The target was a DUF1488 domain-containing protein from Alphaproteobacteria.

Target sequence: MAVAGGDYVHFVVEYGGKIEKCRVTETALLNRERMSRKDAGYAQLIAIFVRHRAEIEHLALAKLQRQGHSDRGVVVTTEDLNH

Starting nanobody, numbered sequentially along the chain: EVQLVESGGGLVQPGGSLRLSCAASGRISDPLLMAWYRQAPGKGRELVAGIMFSGNKLYADSVKGRFTISRDNAKNTLYLQMNSLRPEDTAVYYCVAFFPAVTSNPSDDDDENFYWGQGTLVTVSS

Modelled complex:
């Protein structure tokens, strides 16, 4: 698998006593480690997420505090992770 | 493949205690969430307790102070200690695990990312 374009890594956090579904964009993950899309498949995207999990979860929780619960959950973007 | 097998259910009187276990097998490395859900007859599944990869624990309001979730990472086993049991705790209890997944399809965000055990019945009755 050569490239995963426009994808997300899905994860969950606990907020307000509930499990909240969240996503982080492929672009945010790739930029965090300065990788190009063509060099990362699904396994690599998961590995990047795991390496930065605590930071990504913290950002997701901060966004949930500002916007509240939603069915689609919070998306952690490049602006959030690489700011 | 991940397999989750629950045990420890049974019949207990109100006020009694039970300890549920969930043995995980297969190549399970690092779930983001392991949890207990329950389903009473004629009702939907509800979260009872969960433990996040971070170690953070969460509990449904109805079980706070009575139930304790824990995990033994060396044995890859999830536990639920249930004290002060009430008839309304009667349900099939399911062990659940969530792993991170890559997808481009937003509609894949439901139960498809969760692995479920077969369940263990808990009956609280005189």
């Amino acid at each position: 698998m050569a490239v995963a374009g426009g994808d997300y890594v899905h994860f969950v956090v606990e907020y307000g006593g509930k499990i909240e579904k969240c996503r982080v964009t492929e672009t945010a993950l790739l930029n965090r480690e300065r990788m190009s899309r063509k060099d990362a498949g699904y396994a690599q995207l998961i590995a990047i997420f795991v390496r930065h999990r605590a930071e990504i979860e913290h950002l997701a929780l901060a966004k949930l505090q500002r916007q509240g619960h939603s069915d689609r959950g919070v998306v952690v973007t490049t602006e959030d992770l690489n700011h | 493949e991940v397999q989750l097998v629950e045990s420890g259910g049974g019949l207990v009187q109100p006020g009694g205690s039970l300890r549920l276990s969930c043995a995980a097998s297969g190549r399970i490395s690092d779930p983001l969430l392991m949890a207990w859900y329950r389903q009473a007859p004629g009702k939907g599944r509800e979260l009872v307790a969960g433990i996040m990869f971070s170690g953070n624990k969460l509990y449904a309001d109805s079980v706070k102070g009575r139930f304790t979730i824990s995990r033994d990472n060396a044995k890859n086993t999830l536990y639920l200690q249930m004290n002060s049991l009430r008839p309304e705790d009667t349900a099939v209890y399911y062990c659940v695990a969530f792993f991170p997944a890559v997808t481009s399809n937003p509609s894949d965000d439901d139960d498809e990312n969760f692995y479920w055990g077969q369940g263990t019945l808990v009956t609280v009755s005189s």

All structures and outcomes here were computed, so they are plausible predictions that no measurement has verified.

Carrying valine in place of Leu32 and tyrosine in place of Thr103, the binder was predicted to bind less well than the starting sequence, which remained the working design. Val32 in CDR1 still touched the target's Phe11 and Phe49 and added Val12. Tyr103 in CDR3 kept the backbone hydrogen bond to target Tyr8 and the packing against His10. These contacts did not explain the loss.

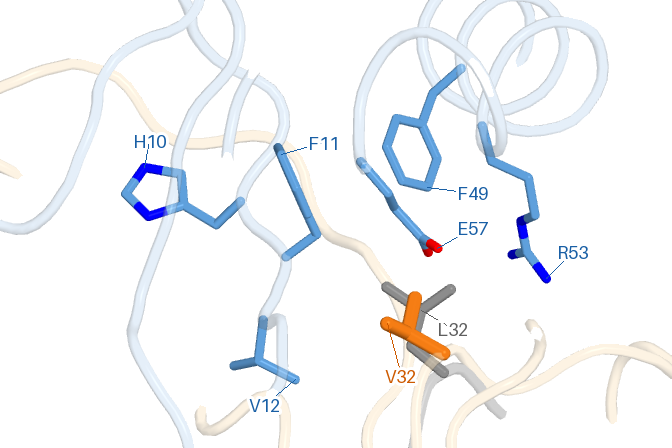
Valine in place of Leu32 near target Phe11, Val12 and Phe49, with the old side chain gray, the new one orange and target residues blue. These views use one predicted model apiece and draw its polar contacts as dashes; some don't hold up in repeat predictions, and the text doesn't count them.

With methionine in place of both Phe98 and Val102, binding was expected to decrease. Phe98 had rested on the target strand from His10 to Val12, and Val102 against Asp7 and the helical residues Tyr42, Leu45 and Ile46. The variant could not be placed reliably, but flexible chains may have fitted these surfaces less well than a flat ring and a compact branch.

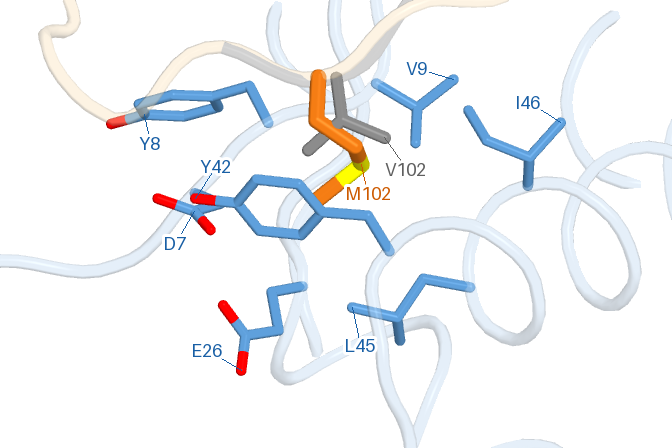
Methionine in place of Val102, beside target Tyr42, Leu45 and Ile46.

Predicted binding after putting proline in place of Ala101, asparagine in place of Ser107 and tyrosine in place of Asp110 was greatly reduced. Ala101 had formed a backbone hydrogen bond with target His10, while the other two only grazed the target. Proline lacks an amide hydrogen and could have disrupted that pairing, though there was no dependable pose to confirm it.

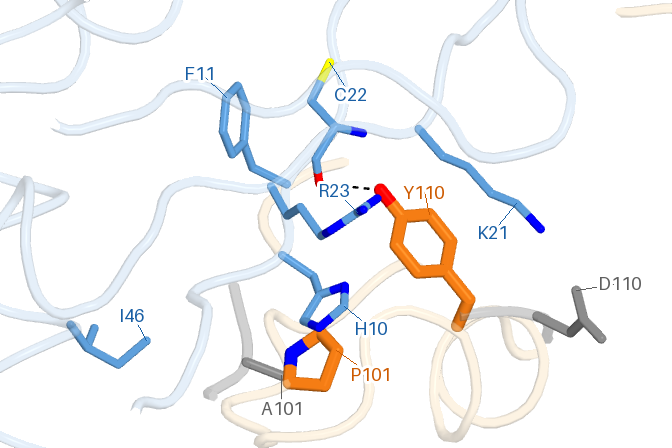
Tyrosine in place of Asp110 and proline in place of Ala101, with target His10 and Lys21.

Once methionine in place of Ala101 and phenylalanine in place of Val102 were introduced, the nanobody was modelled as a weaker binder. Its position became uncertain. Two larger side chains may have crowded the spot where CDR3 had paired with target His10 and tucked against the helix.

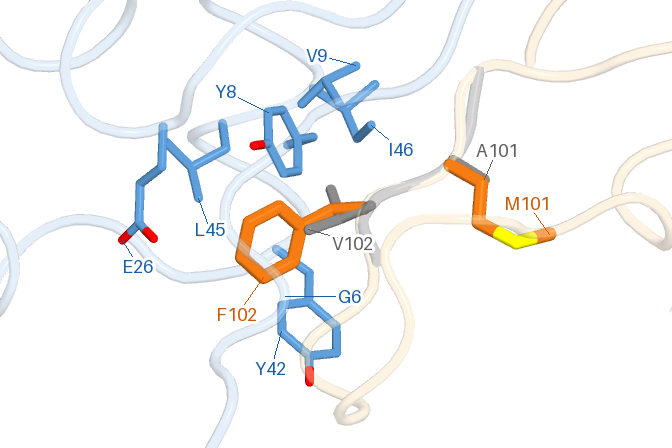
Phenylalanine in place of Val102 and methionine in place of Ala101, near target Tyr42, Leu45 and Ile46.

Once the sequence held arginine in place of Leu58, alanine in place of Ser107 and lysine in place of Asp109, computed affinity was lower. Leu58 in CDR2 had lain against target Glu14 and Ile19, whereas the other two were peripheral. Arginine might seem a natural partner for glutamate, but no trustworthy structure emerged to show such a pair.

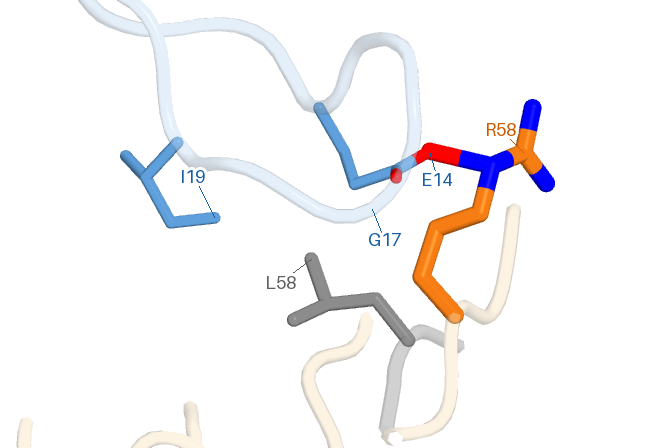
Arginine in place of Leu58, with target Glu14, Gly17 and Ile19.

Carrying aspartate in place of Leu33, isoleucine in place of Val102 and lysine in place of Asp109, the binder was about unchanged in predicted binding. Ile102 kept valine's contacts and added target Val9. Asp33 formed a salt bridge with target Arg53 but sat near the like-charged Glu57. The binder also shifted, taking its Leu32 off target Phe11 and Phe49. Gains and losses may have cancelled, and the edits were not kept.

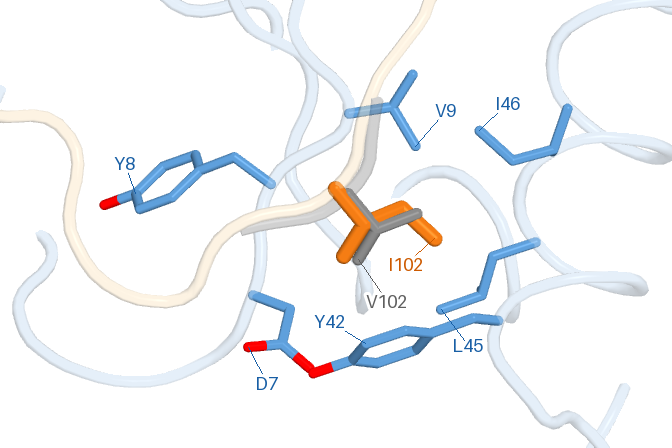
Isoleucine in place of Val102, among target Val9, Tyr42, Leu45 and Ile46.

For the variant with tryptophan in place of Phe98, valine in place of Pro100 and phenylalanine in place of Thr103, binding was expected to decrease. The original residues had covered the target strand around His10 and, through Pro100, the helical Ile46 and Phe49. Added bulk may have disturbed that fit, but the new arrangement was too uncertain to tell.

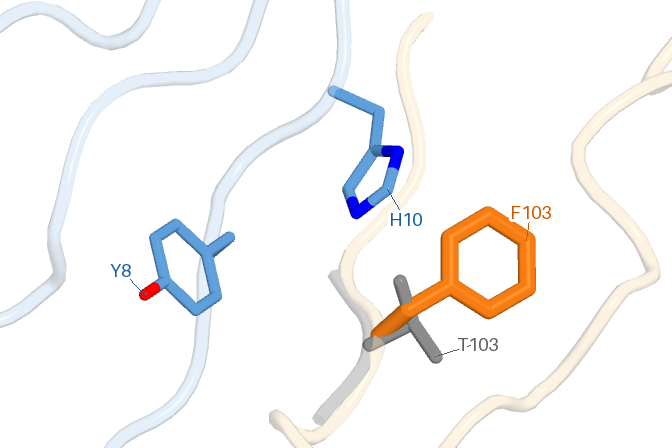
Phenylalanine in place of Thr103, beside target Tyr8 and His10.

Predicted binding with valine in place of Leu58 and serine in place of Ala101 was improved, and both edits entered the working design. Val58 stayed against target Glu14 and exchanged Ile19 for Gly17. Ser101 preserved the backbone bond to target His10, while the binder's Pro100 lost touch with Phe49. Nothing here clearly accounted for the gain, and neither edit was tested alone.

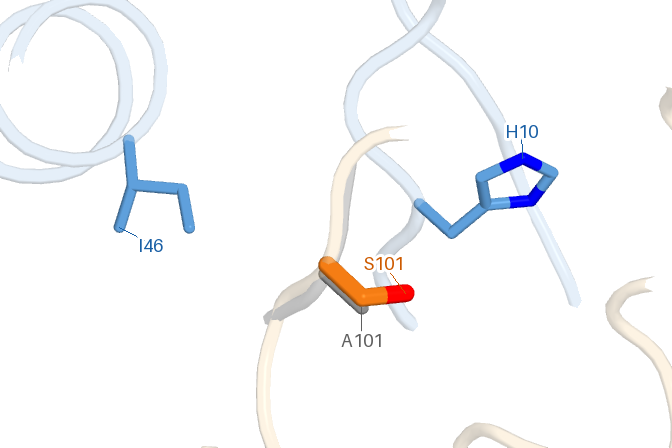
Serine in place of Ala101, with target His10 and Ile46.

Once glycine in place of Thr103 and serine in place of Asn105 were introduced, the nanobody became a tighter binder in the model, and both were carried forward. Gly103 gave up packing on target His10 but held the backbone bond to Tyr8. Ser105 brushed that same tyrosine, where asparagine had made no lasting contact, and Pro100 regained target Phe49. Glycine's backbone freedom may have helped the loop settle.

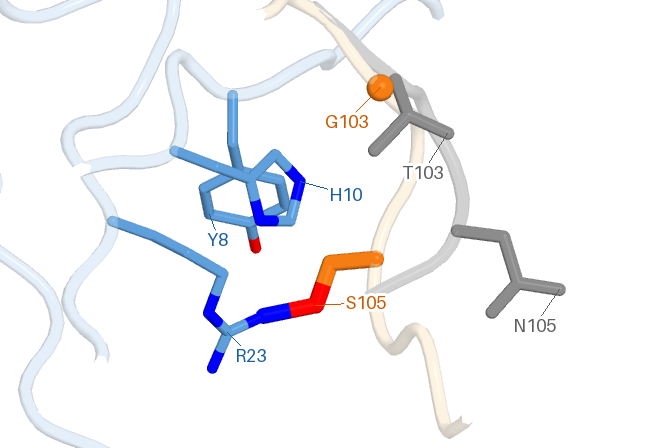
Glycine in place of Thr103 and serine in place of Asn105, near target Tyr8, His10 and Arg23.

With tyrosine in place of Met52 and histidine in place of both Val58 and Asn113, predicted affinity was far lower than the working design's. Met52 had stretched along target Val12, Val13 and Glu14, with Val58 nearby, while Asn113 had only skimmed His10. Polar rings may have suited the CDR2 patch poorly, although the model settled on no convincing complex.

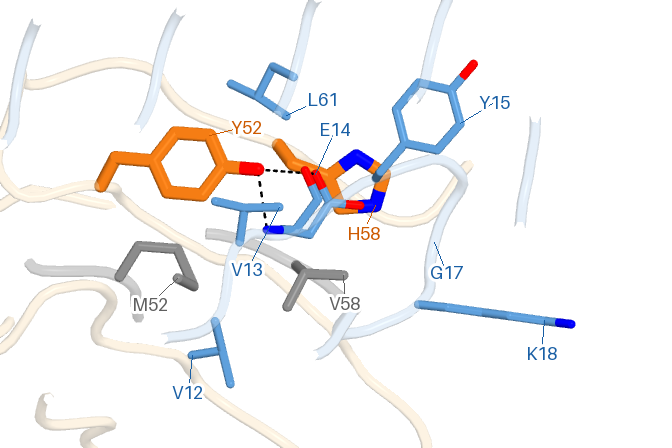
Tyrosine in place of Met52 and histidine in place of Val58, near target Val12, Glu14 and Gly17.

Carrying lysine in place of Phe53, tyrosine in place of Phe98 and aspartate in place of Ser105, the binder was severely impaired in computed binding. Phe53 had leaned on target Arg53, whereas Lys53 lay by Ala2 and Val3 in a shifted pose. The binder's Leu32 lost target Phe49, and its Pro100 lost Ile46. Repulsion between lysine and arginine was one plausible cause of this retreat from the helix.

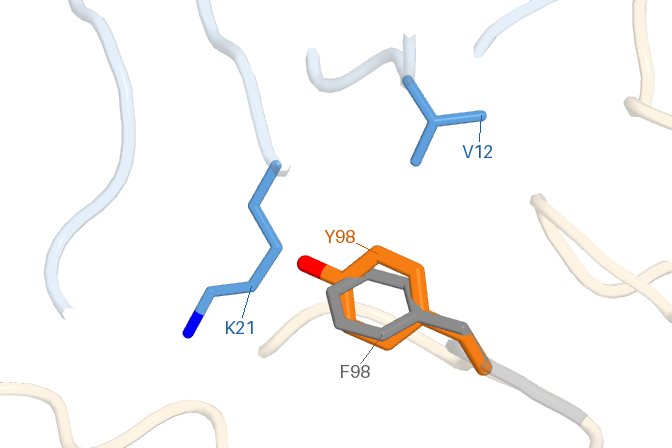
Tyrosine in place of Phe98 near target Val12 and Lys21, with the old binder laid onto the new pose.

With asparagine in place of Leu33, arginine in place of Val58 and glutamate in place of Pro106, binding was expected to decrease. Asn33 hydrogen-bonded to target Glu57 and Arg58 to the backbone of Glu14, while Glu106 found no stable partner. However, the binder moved, separating its Leu32 from target Phe11 and Phe49, and its Met52 from Val12. The new polar bonds apparently did not repay the lost hydrophobic packing.

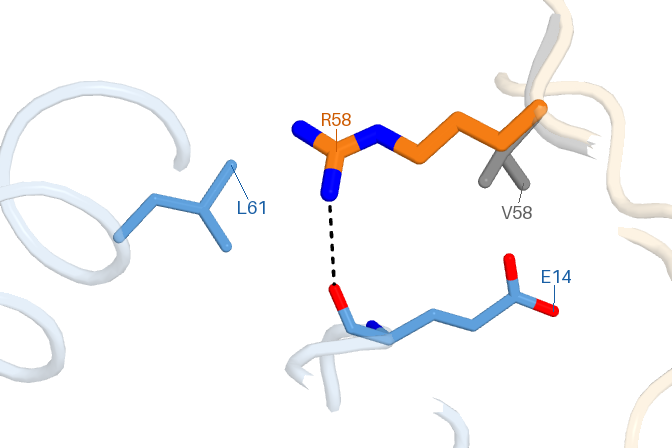
Arginine in place of Val58 near target Glu14 and Leu61, with the old binder superimposed on the new pose.

Modelled binding with tyrosine in place of Phe98 and serine in place of Asn113 was essentially unchanged, so the working design stood. Tyr98 still covered target Phe11 and Val12, and both edited positions lost contact with His10. Those particular His10 contacts therefore seemed dispensable.

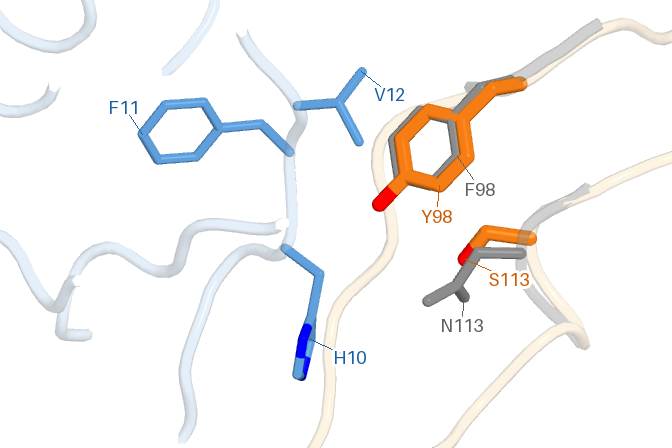
Tyrosine in place of Phe98 and serine in place of Asn113, with target His10, Phe11 and Val12.

Once tyrosine in place of Leu32, phenylalanine in place of Met52 and isoleucine in place of Phe53 were introduced, the binder was predicted to bind more tightly and became the working design. Tyr32 lay against target Val12, Phe49 and Arg53 and hydrogen-bonded to Glu57, a sensible match for a hydrophobic patch with a charged rim. Phe52 kept methionine's strand contacts and added target Ile19, while Ile53 hardly reached Arg53. The binder's Asp111 also gained a salt bridge to target Lys21. No single edit could be credited.

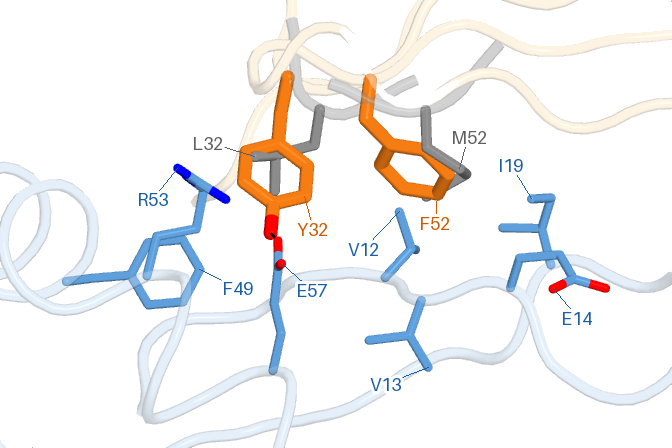
Tyrosine in place of Leu32 and phenylalanine in place of Met52, with target Val12, Ile19, Phe49 and Glu57.

Once methionine in place of Phe98 and glycine in place of Ser101 were in the sequence, computed affinity was much lower. The contacts offered no explanation: Met98 kept target Phe11 and Val12 and added His10, and Gly101 retained its backbone bond. Losing a rigid ring while loosening the backbone may have made the bound loop costlier to organize.

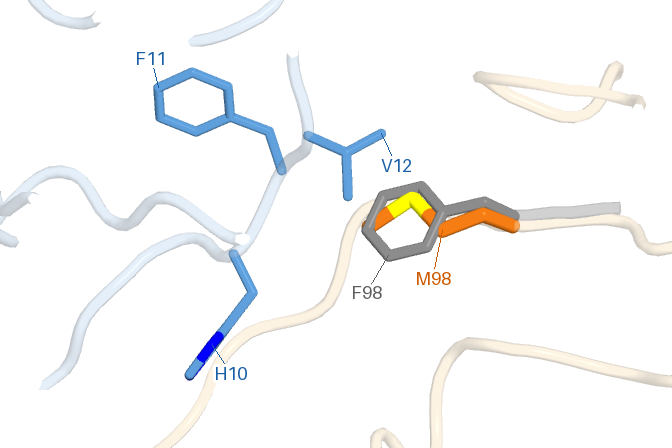
Methionine in place of Phe98, beside target His10, Phe11 and Val12.

Carrying leucine in place of Pro100, the binder was improved in predicted binding, and the edit was kept. In the working design, proline had packed only against target Phe49, whereas leucine reached Phe11, Ile46 and Phe49. This edit came alone, so the gain belonged to it, probably because leucine better filled the hydrophobic space between strand and helix.

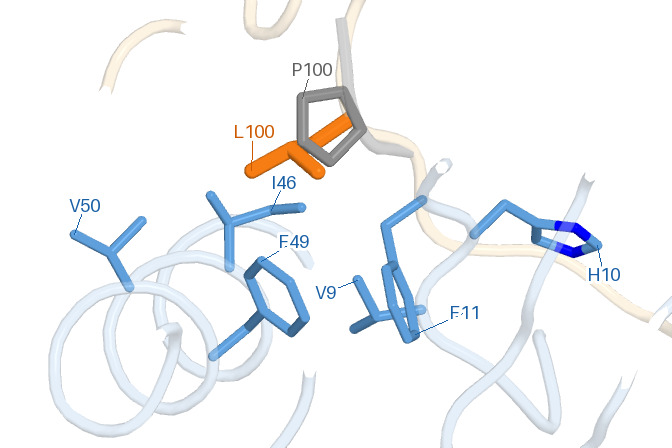
Leucine in place of Pro100, among target Phe11, Ile46 and Phe49.

That variant was the best overall, with far better predicted binding than the start. It carried Tyr32, Phe52, Ile53, Val58, Leu100, Ser101, Gly103 and Ser105.

Final sequence: EVQLVESGGGLVQPGGSLRLSCAASGRISDPYLMAWYRQAPGKGRELVAGIFISGNKVYADSVKGRFTISRDNAKNTLYLQMNSLRPEDTAVYYCVAFFLSVGSSPSDDDDENFYWGQGTLVTVSS

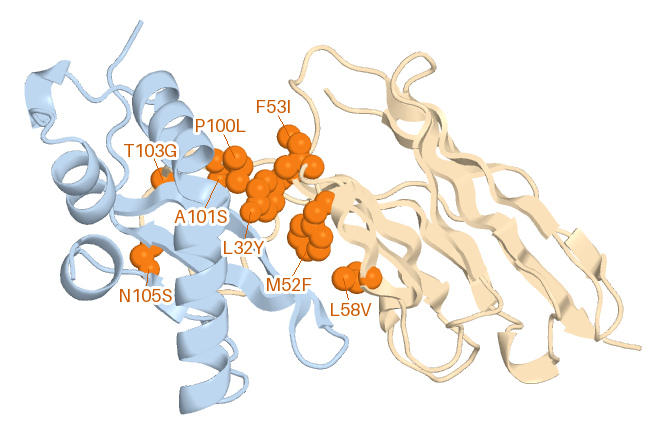
The whole final complex, with the target pale blue, the binder pale orange and side chains that differ from the start as orange spheres.

The predictions favored a binder that paired its CDR3 backbone with the target strand from Asp7 to His10 and covered the neighboring hydrophobic surface. Small residues suited the pairing, with serine at binder position 101 and glycine at 103. The packing came from a six-membered aromatic ring at 98, leucine at 100 and a compact branched residue at 102. Outside CDR3, the favored design used tyrosine at 32 to span target Phe49 and Glu57, phenylalanine at 52 and valine at 58 around target Glu14, and leucines at 33 and 47 against target Ile19. Binder Asp111 supplied a salt bridge to Lys21.

The evidence on what to avoid was less direct, since it all came from combined edits. Predicted binding fell in variants with methionine or tryptophan at binder position 98; proline, methionine or glycine at 101; methionine or phenylalanine at 102; aromatics at 103; tyrosine at 52; lysine at 53; or arginine or histidine at 58. New polar contacts brought no predicted benefit when the binder shifted off target Phe11 and Phe49, so the predictions favored adding them only where that packing was preserved.